Engineer: The target is a CbiX/SirB N-terminal domain-containing protein from Halomonadaceae.

Target sequence: MSYNLILLAHGSSDPAWRAPFERFHEALAARMQTPLKLAYMELSEPSLESSVAELAAAGIRRAEILPLFFAAGRHLRKDVPAQVEALRANHPDIELMLLPPVGEHPAFIEALAAVVAEQAGEALPT

Starting antibody Fv, numbered sequentially along each chain: VH: EVQLVQSGAEVKKPGESLRISCKGSGYTSTDQIIEWVRQMPGKGLEWMGDIFLDDSDTTYSPSFQGHVTISADKSISTAYLQWSSLKASDTAMYYCARLVESFLYAAAYWGQGTLVTVSS VL: DIVMTQTPLSLPVTPGEPASISCKSSQSLYKSIIGRYLPTWYLQKPGQSPQLLIYWASNRASGVPDRFSGSGSGTDFTLKISRVEAEDVGVYYCQNVRTDTYTFGQGTKLEIK

In silico complex, binder last:
């Protein structure tokens, strides 16, 4: 019944890394009715594991994980799927789905085209 | 169901080139990882490397780096293993296998093997 | 690269008796992003392709009889067969899957004596 979307960012040992993603999460949450969480795959808090644990404890039954990456590298294509499988085993009461990275989505390409067109002084095709 | 079908046995001479294939079927995902494993006669399994079929991102074992080429054609769900110049020491059985994330990338599906014999 | 060392290399067993195979890795197989130890065990029966037995150190693959069990942590892992049957003959391999190079152990040949 309940649903949540987890925005998954790459972590860093640099604590300043989080600030841009936190602003991004806040801006998205202000525009969306969908409940949104921000989590990091490693090195930063909140972790994906702690975020899933919180949702499961809150009785959320379904969560989708949207990686905030331009493209899938080896980490996203091996480690994150395996991490999600381990989380499924640990939290059997919540359905987890790993989505493709946002950079592969057609809507993301359209948004990027709009940015490029604005910089170049070019009108977007209709 | 998921199947990996390898190309047939090969008999070659030293110095010749060769490409063997591993064709997958029964997949619902385009994000597939195929690995290659060598087994020399009477010896154990040796991991050679892997490849992501969709973009050909490849990792080699240091022992095989520069000695073989792993490649793919995603349009036909096929991975390849190739040599530019075979040696007698390349005589072995070669397996392909598919890594599955639900088993933490254990190889749950194996091809039947391709026997490559290199002799004068 | 992680070196995987199996002992024994040859294991003659009387049917009905237990068997135990040790696998030691040169580094810990714990992968923190996943929260698991990542050795994998395979059986290659005579004339066949390898088949998956155990993943995540201790989880049996589908269709694997419950007489097979895996255990261990850190660098030390064990495959046990509680009661060997004739169909269990073959070579058992452990494999590192924690790192990007998925090295095998040397294999342990289980034979009926």
């Amino acid at each position: 019944m309940s649903y949540n979307l987890i925005l998954l960012a790459h972590g860093s040992s640099d604590p300043a890394w989080r600030a841009p993603f936190e602003r991004f999460h806040e801006a998205l949450a202000a525009r969306m009715q969908t409940p949104l969480k921000l989590a990091y795959m490693e090195l930063s808090e909140p972790s994906l594991e702690s975020s899933v644990a919180e949702l499961a404890a809150a009785g959320i039954r379904r969560a989708e994980i949207l990686p905030l990456f331009f493209a899938a590298g080896r980490h996203l294509r091996k480690d994150v799927p395996a991490q999600v499988e381990a989380l499924r085993a640990n939290h059997p009461d919540i359905e987890l789905m790993l989505l493709p990275p946002v950079g592969e989505h057609p809507a993301f390409i359209e948004a990027l085209a709009a940015v490029v067109a604005e910089q170049a002084g070019e009108a977007l095709p209709t | 169901e998921v199947q990996l079908v390898q190309s047939g046995a090969e008999v070659k001479k030293p110095g010749e080139s060769l490409r063997i294939s591993c064709k997958g079927s029964g997949y619902t995902s385009t994000d597939q990882i195929i690995e290659w494993v060598r087994q020399m006669p009477g010896k154990g399994l040796e991991w050679m490397g892997d490849i992501f079929l969709d973009d050909s991102d490849t990792t080699y074992s240091p022992s095989f780096q520069g000695h073989v080429t792993i490649s793919a054609d995603k349009s036909i769900s096929t991975a390849y293993l190739q040599w530019s110049s075979l040696k007698a020491s390349d005589t072995a059985m070669y397996y392909c296998a598919r890594l599955v994330e639900s088993f933490l990338y254990a190889a749950a599906y194996w091809g039947q093997g391709t026997l490559v014999t290199v002799s004068s | 690269d992680i070196v995987m060392t199996q002992t024994p290399l040859s294991l003659p067993v009387t049917p009905g008796e237990p068997a135990s195979i040790s696998c030691k890795s040169s580094q810990s197989l714990y992968k923190s992003i996943i929260g698991r130890y990542l050795p994998t065990w395979y059986l290659q029966k005579p004339g066949q392709s390898p088949q998956l037995l155990i993943y995540w150190a201790s989880n049996r693959a589908s269709g694997v009889p419950d007489r097979f069990s895996g255990s261990g942590s850190g660098t030390d892992f064990t495959l046990k067969i509680s009661r060997v049957e004739a169909e269990d003959v073959g070579v058992y391999y452990c494999q590192n899957v924690r790192t990007d190079t998925y090295t095998f152990g040397q294999g342990t040949k289980l034979e009926i004596k």

Analyst: All structures and binding effects here are computed predictions, not measurements.

Engineer: What does the first trial, VH L99T with VL I34S, do?

Analyst: VH L99 has no stable target contact, while VL I34 rests against target A82. The pair is predicted to bind far worse. No reliable pose emerges; losing hydrophobic bulk at either site could be responsible.

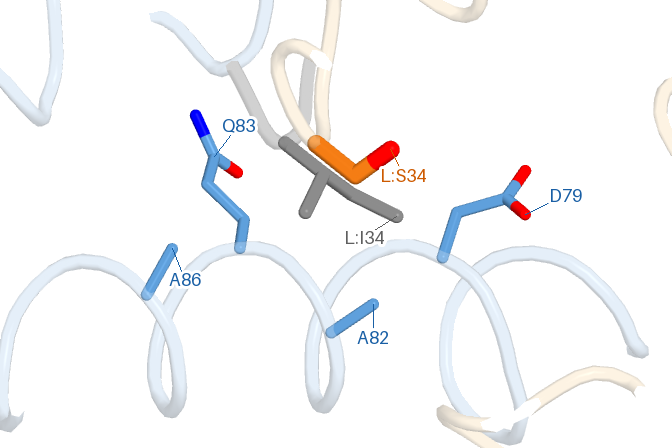
VL I34S near target A82 and Q83, with the old side chain gray, the new one orange and target residues blue. These views use one predicted model apiece and draw its polar contacts as dashes; a bond that most other predictions lack is treated as absent in the text.

Engineer: What about VH D50N/D57S?

Analyst: Both CDR-H2 aspartates form salt bridges to target R74, and D50 also reaches K78. The calculation strongly disfavors this trial and gives no dependable pose. That basic patch probably needs negatively charged partners.

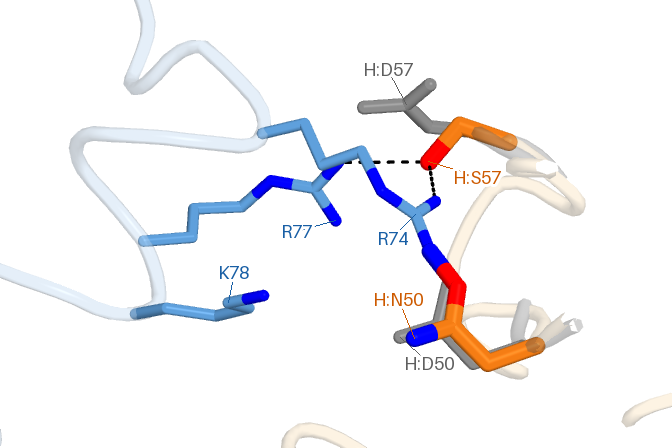
VH D50N/D57S beside target R74, R77 and K78.

Engineer: And VH F52L with VL I33V?

Analyst: VH F52 lies against target R74, R77 and K78. VL I33 contacts target D79 and Q83, with a backbone hydrogen bond to Q83. The variant is inferior by the score. V33 keeps these contacts and adds target M41 and E42, but L52 loses K78, suggesting that leucine covers the basic side chains less well than a ring.

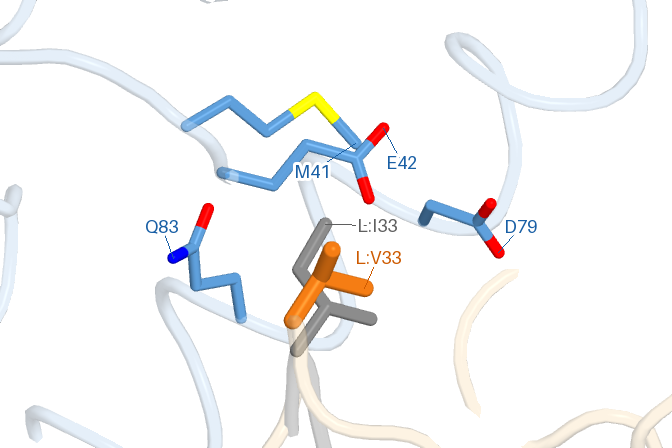
VL I33V with target M41, E42, D79 and Q83.

Engineer: Next is VH L104R with VL K31S/G35K.

Analyst: Only VL K31 has a steady contact, a salt bridge to target D79. This trial is predicted to bind better and becomes the parent sequence. S31 gives up that bridge and R104 finds no partner, but VL K35 pairs with target E49 and hydrogen-bonds to the M41 backbone. VL S32 and I33 also reach target E42. This wider CDR-L1 footprint plausibly explains the gain, though no mutation is isolated.

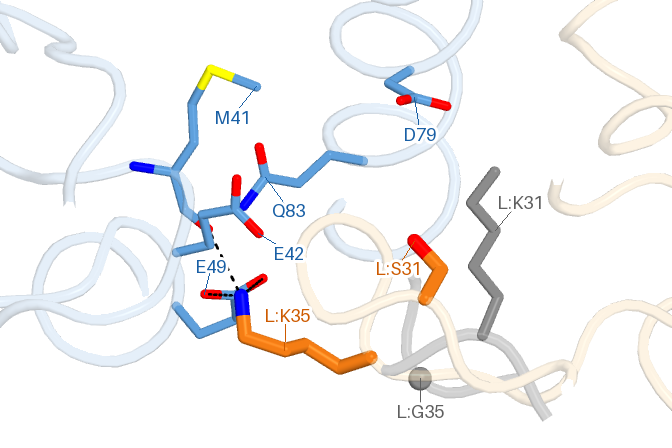
VL K31S/G35K near target M41, E42, E49 and D79.

Engineer: How does VH D50E with VL K35R fare?

Analyst: VH D50 bridges target R74 and K78, while VL K35 holds target E49 and M41. The pair is predicted to be harmful despite conserving charge. E50 keeps its bridges, but VH D57 loses R74, and R35 merely rests against E49. Side-chain length and shape seem to matter.

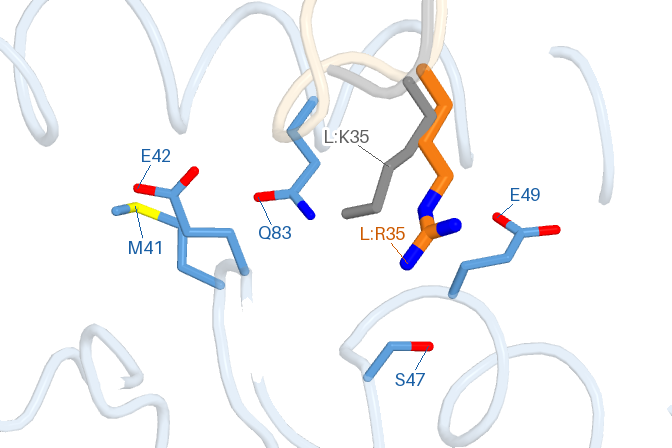
VL K35R near target M41 and E49.

Engineer: What about VH D50T/Y105R?

Analyst: D50 pairs with target R74 and K78; Y105, in CDR-H3, contacts target K78 and A82 and hydrogen-bonds to D79. Predicted binding is far worse, with no trustworthy pose. Removing an acid and adding a cation near K78 probably spoils the charge match.

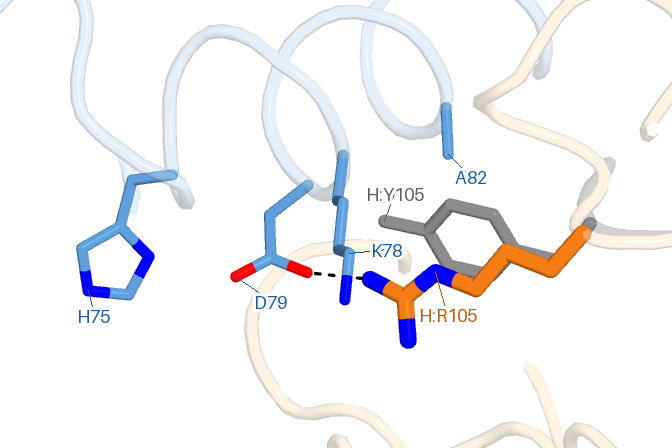
VH Y105R near target K78, D79 and A82.

Engineer: And VH S102N with VL A61Y?

Analyst: VH S102 only grazes target E85, and VL A61 has no lasting contact. The calculation favors the pair, making this the parent sequence. Neither new residue engages the target steadily, so the contacts leave the gain unexplained.

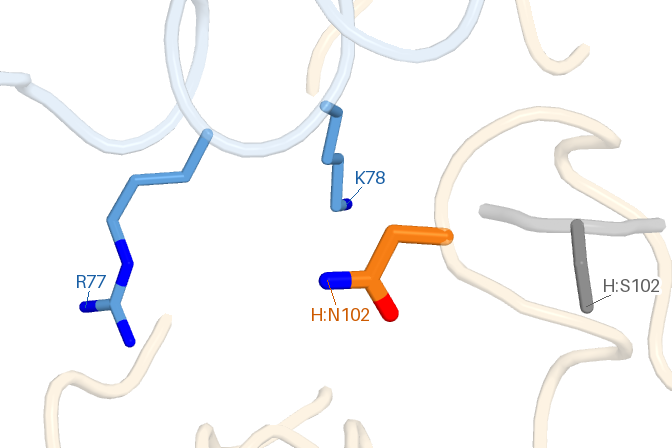
VH S102N near target R77 and K78, with the old binder overlaid on the new pose.

Engineer: What happens with VH Y105G and VL K35R?

Analyst: VH Y105 touches target K78, D79 and A82, and VL K35 holds target E49 and M41. The combination is predicted to be roughly neutral and is not kept. G105 loses the tyrosine's contacts, while R35 bridges E49 but misses M41. VH R104 now pairs with target D79 and VH N102 meets P81, perhaps compensating.

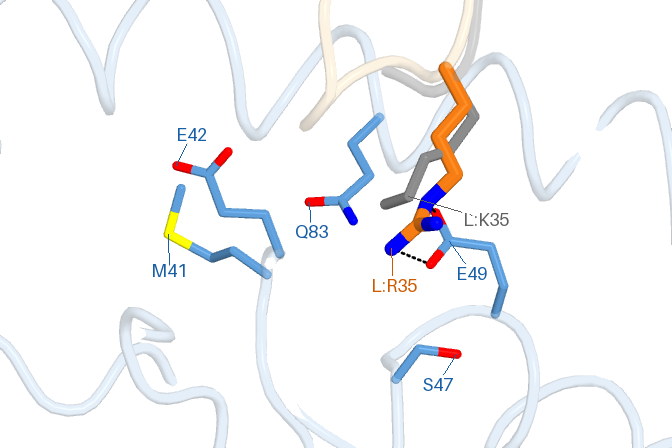
VL K35R beside target M41, E42 and E49.

Engineer: Next, VH F52L/D55S with VL I33L.

Analyst: VH F52 covers target R74, R77 and K78, and VH D55 bridges R77. VL I33 sits against target M41, E42, D79 and Q83. This trial is far inferior by the score. L52 slips off K78, S55 loses its bridge, and VL hydrogen bonds to Q83, E42 and M41 disappear. New R77 contacts from VH D31 and N102 apparently cannot offset that.

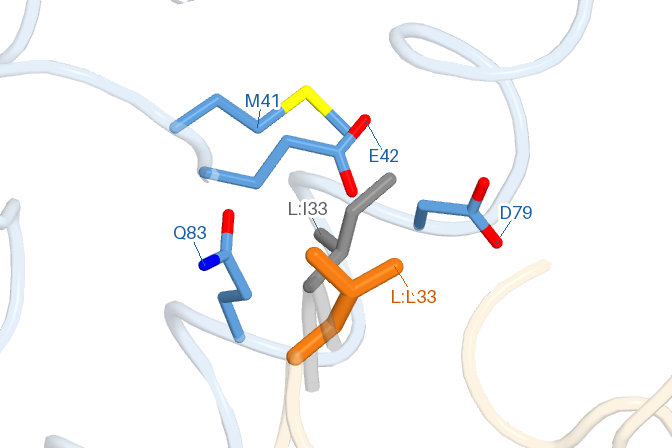
VL I33L among target M41, E42, D79 and Q83.

Engineer: And VH F52N/D57S/Y105N?

Analyst: F52 and Y105 flank target K78, while D57 holds target R74 by a salt bridge and a backbone hydrogen bond. The trio is predicted to be severely deleterious. No credible pose remains, perhaps because aromatic surface and charge vanish together.

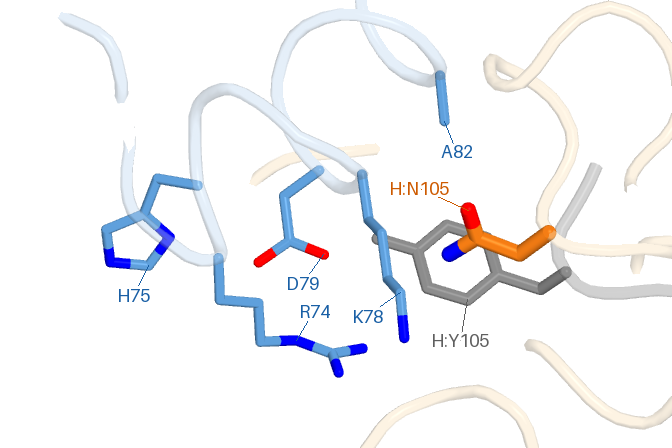
VH Y105N near target K78, D79 and A82.

Engineer: What about VH F52D with VL W56R?

Analyst: VH F52 covers target R74, R77 and K78; VL W56 lies on target A82, E85 and A86. The calculation heavily disfavors the pair, leaving the pose uncertain. Complementary charges seem a poor substitute for ring packing here.

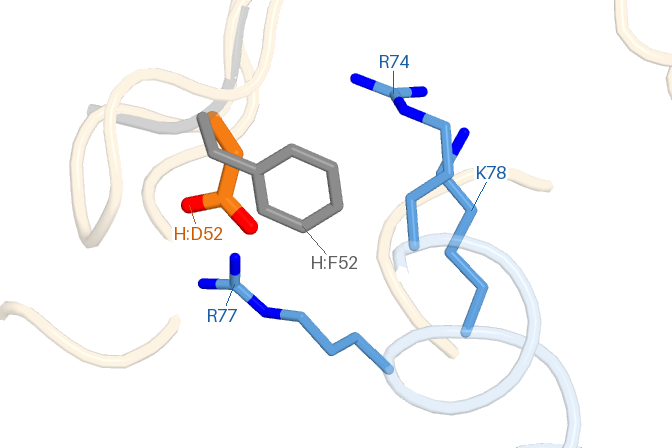
VH F52D near target R74, R77 and K78, with the variant overlaid on the earlier design's pose.

Engineer: How about VH F52M/D55E?

Analyst: F52 spans target R74, R77 and K78, and D55 pairs with R77. The variant is predicted to bind much worse. E55 keeps the bridge, but M52 misses K78, as leucine did. That points to the ring, although glutamate's extra length may contribute.

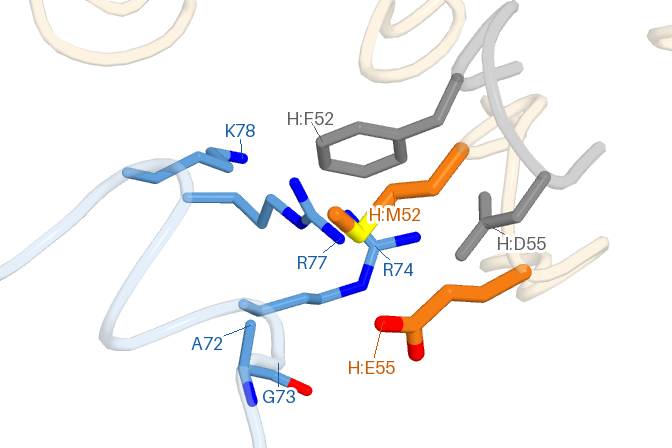
VH F52M/D55E beside target R74, R77 and K78.

Engineer: And I34V in both VH and VL?

Analyst: VH I34 has no steady contact, and VL I34 touches target A82. The pair is predicted to be beneficial and becomes the parent sequence. VL V34 still meets A82, and VH N102 gains a hydrogen bond to the target's R77 backbone. Valine stays hydrophobic, unlike the earlier serine, and smaller side chains may let the loops settle.

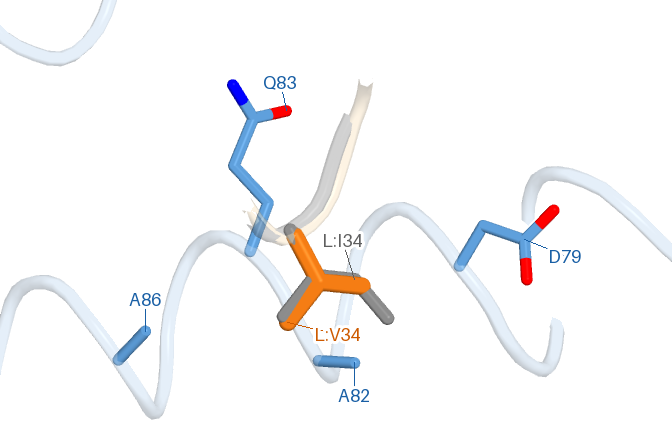
VL I34V near target A82, Q83 and A86.

Engineer: What does VH L99V/A107M do?

Analyst: Neither CDR-H3 residue holds the target. The trial is predicted to be harmful. The replacements make no contact either, but VH N102 trades target R77 and K78 for E85, VH F103 leaves P81, and VH R104 meets K78. The loop probably shifts.

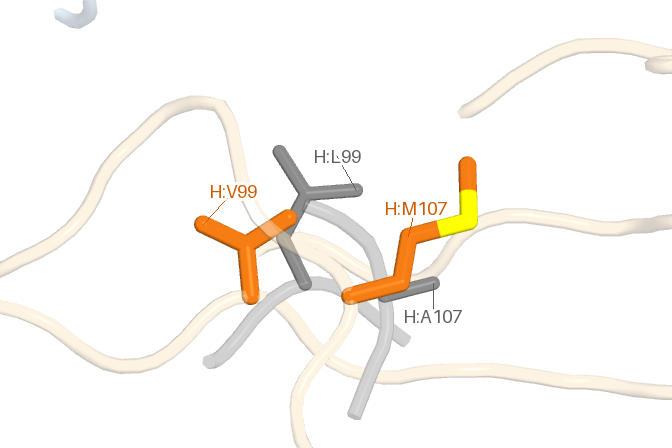
VH L99V/A107M, with no target residue close enough to draw.

Engineer: Next is VH S29G/D31I with VL Y37N.

Analyst: Only VH D31 approaches the target, brushing R77. The variant is inferior by the score. None of the replacements engages the target, VH N102 loses target R77 and K78, and VH F103 loses A82, suggesting an indirect effect on CDR-H3.

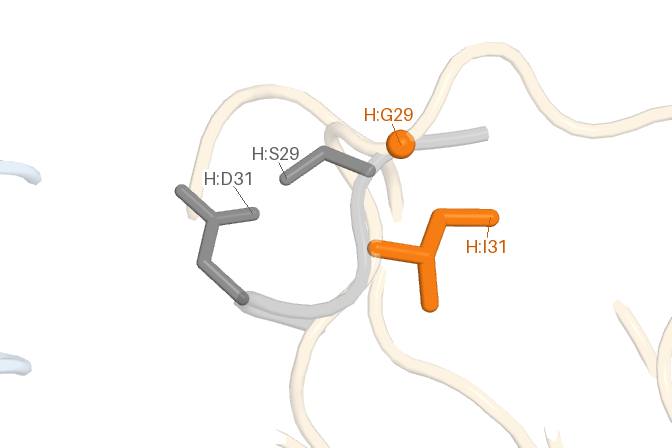
VH S29G/D31I, with the old binder overlaid on the new pose and no target residue nearby.

Engineer: And VH D31I with VL P39L?

Analyst: VH D31 skims target R77, while VL P39 has no stable contact. Predicted binding is worse. Neither new residue holds the target; VH N102 again loses target R77 and K78, and VH F103 loses E85. An acid near R77 may help even without a firm bridge.

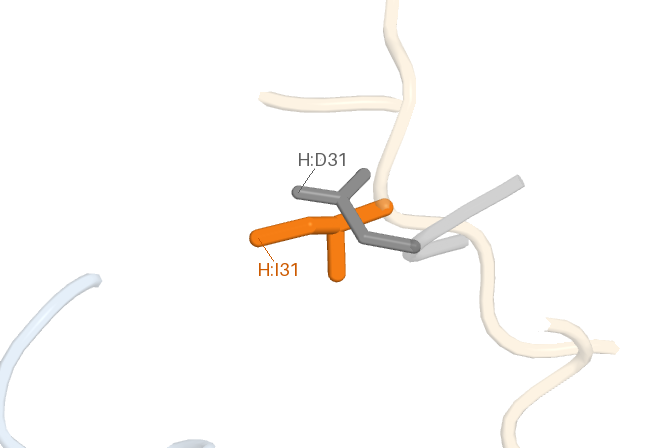
VH D31I, with the old binder overlaid on the new pose and no target residue nearby.

Engineer: What about VH D31I/F103L?

Analyst: D31 grazes target R77, and F103 lies against target P81, A82 and E85. The calculation disfavors this pair. Both replacements lack steady contacts, and VH N102 loses R77 and K78, though VH Y105 adds packing on target D79. Losing the ring probably costs, but D31I recurs in these setbacks and is never tested alone.

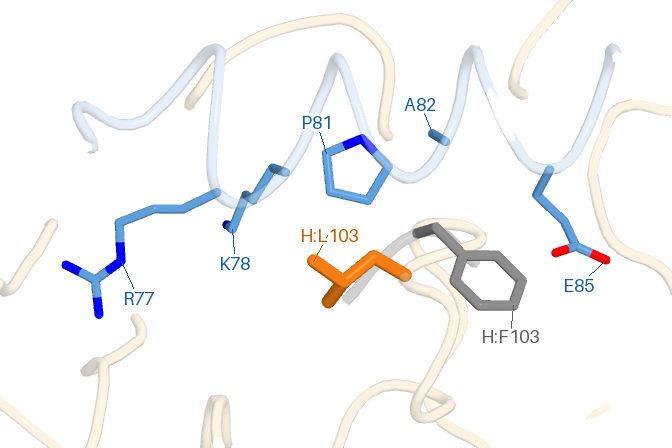
VH F103L near target P81, A82 and E85.

Engineer: Which design is best overall?

Analyst: The one carrying VH I34V/S102N/L104R and VL K31S/I34V/G35K/A61Y. It is predicted to bind far better than the start, with a confidently modelled interface.

Final sequence: VH: EVQLVQSGAEVKKPGESLRISCKGSGYTSTDQIVEWVRQMPGKGLEWMGDIFLDDSDTTYSPSFQGHVTISADKSISTAYLQWSSLKASDTAMYYCARLVENFRYAAAYWGQGTLVTVSS VL: DIVMTQTPLSLPVTPGEPASISCKSSQSLYSSIVKRYLPTWYLQKPGQSPQLLIYWASNRYSGVPDRFSGSGSGTDFTLKISRVEAEDVGVYYCQNVRTDTYTFGQGTKLEIK

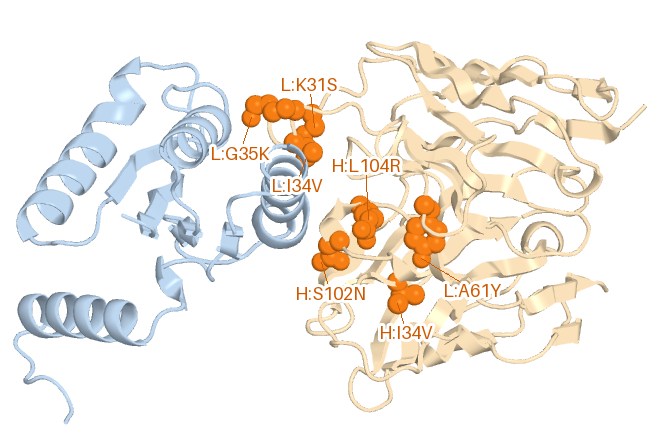
The final complex, with the target pale blue, the binder pale orange and side chains that differ from the start as orange spheres.

Engineer: What does this target want from a binder?

Analyst: The predictions favor aspartates at VH 50, 54, 55 and 57 facing target R74 and R77, with VH F52 covering those arginines and K78. VH N102 adds a hydrogen bond to the R77 backbone. Aromatic VH F103 and VL W56 suit the helical surface around target A82, alongside branched hydrophobic residues at VL 33 and 34. VL S32 and K35 extend the interface to target E42, M41 and E49. VH Y105 contributes contacts but appears replaceable in at least one combination.

The calculations argue against neutralizing or lengthening the CDR-H2 acids, replacing VH F52, or disturbing residues that may position CDR-H3. Since every trial combines mutations, these preferences for individual positions remain inferences.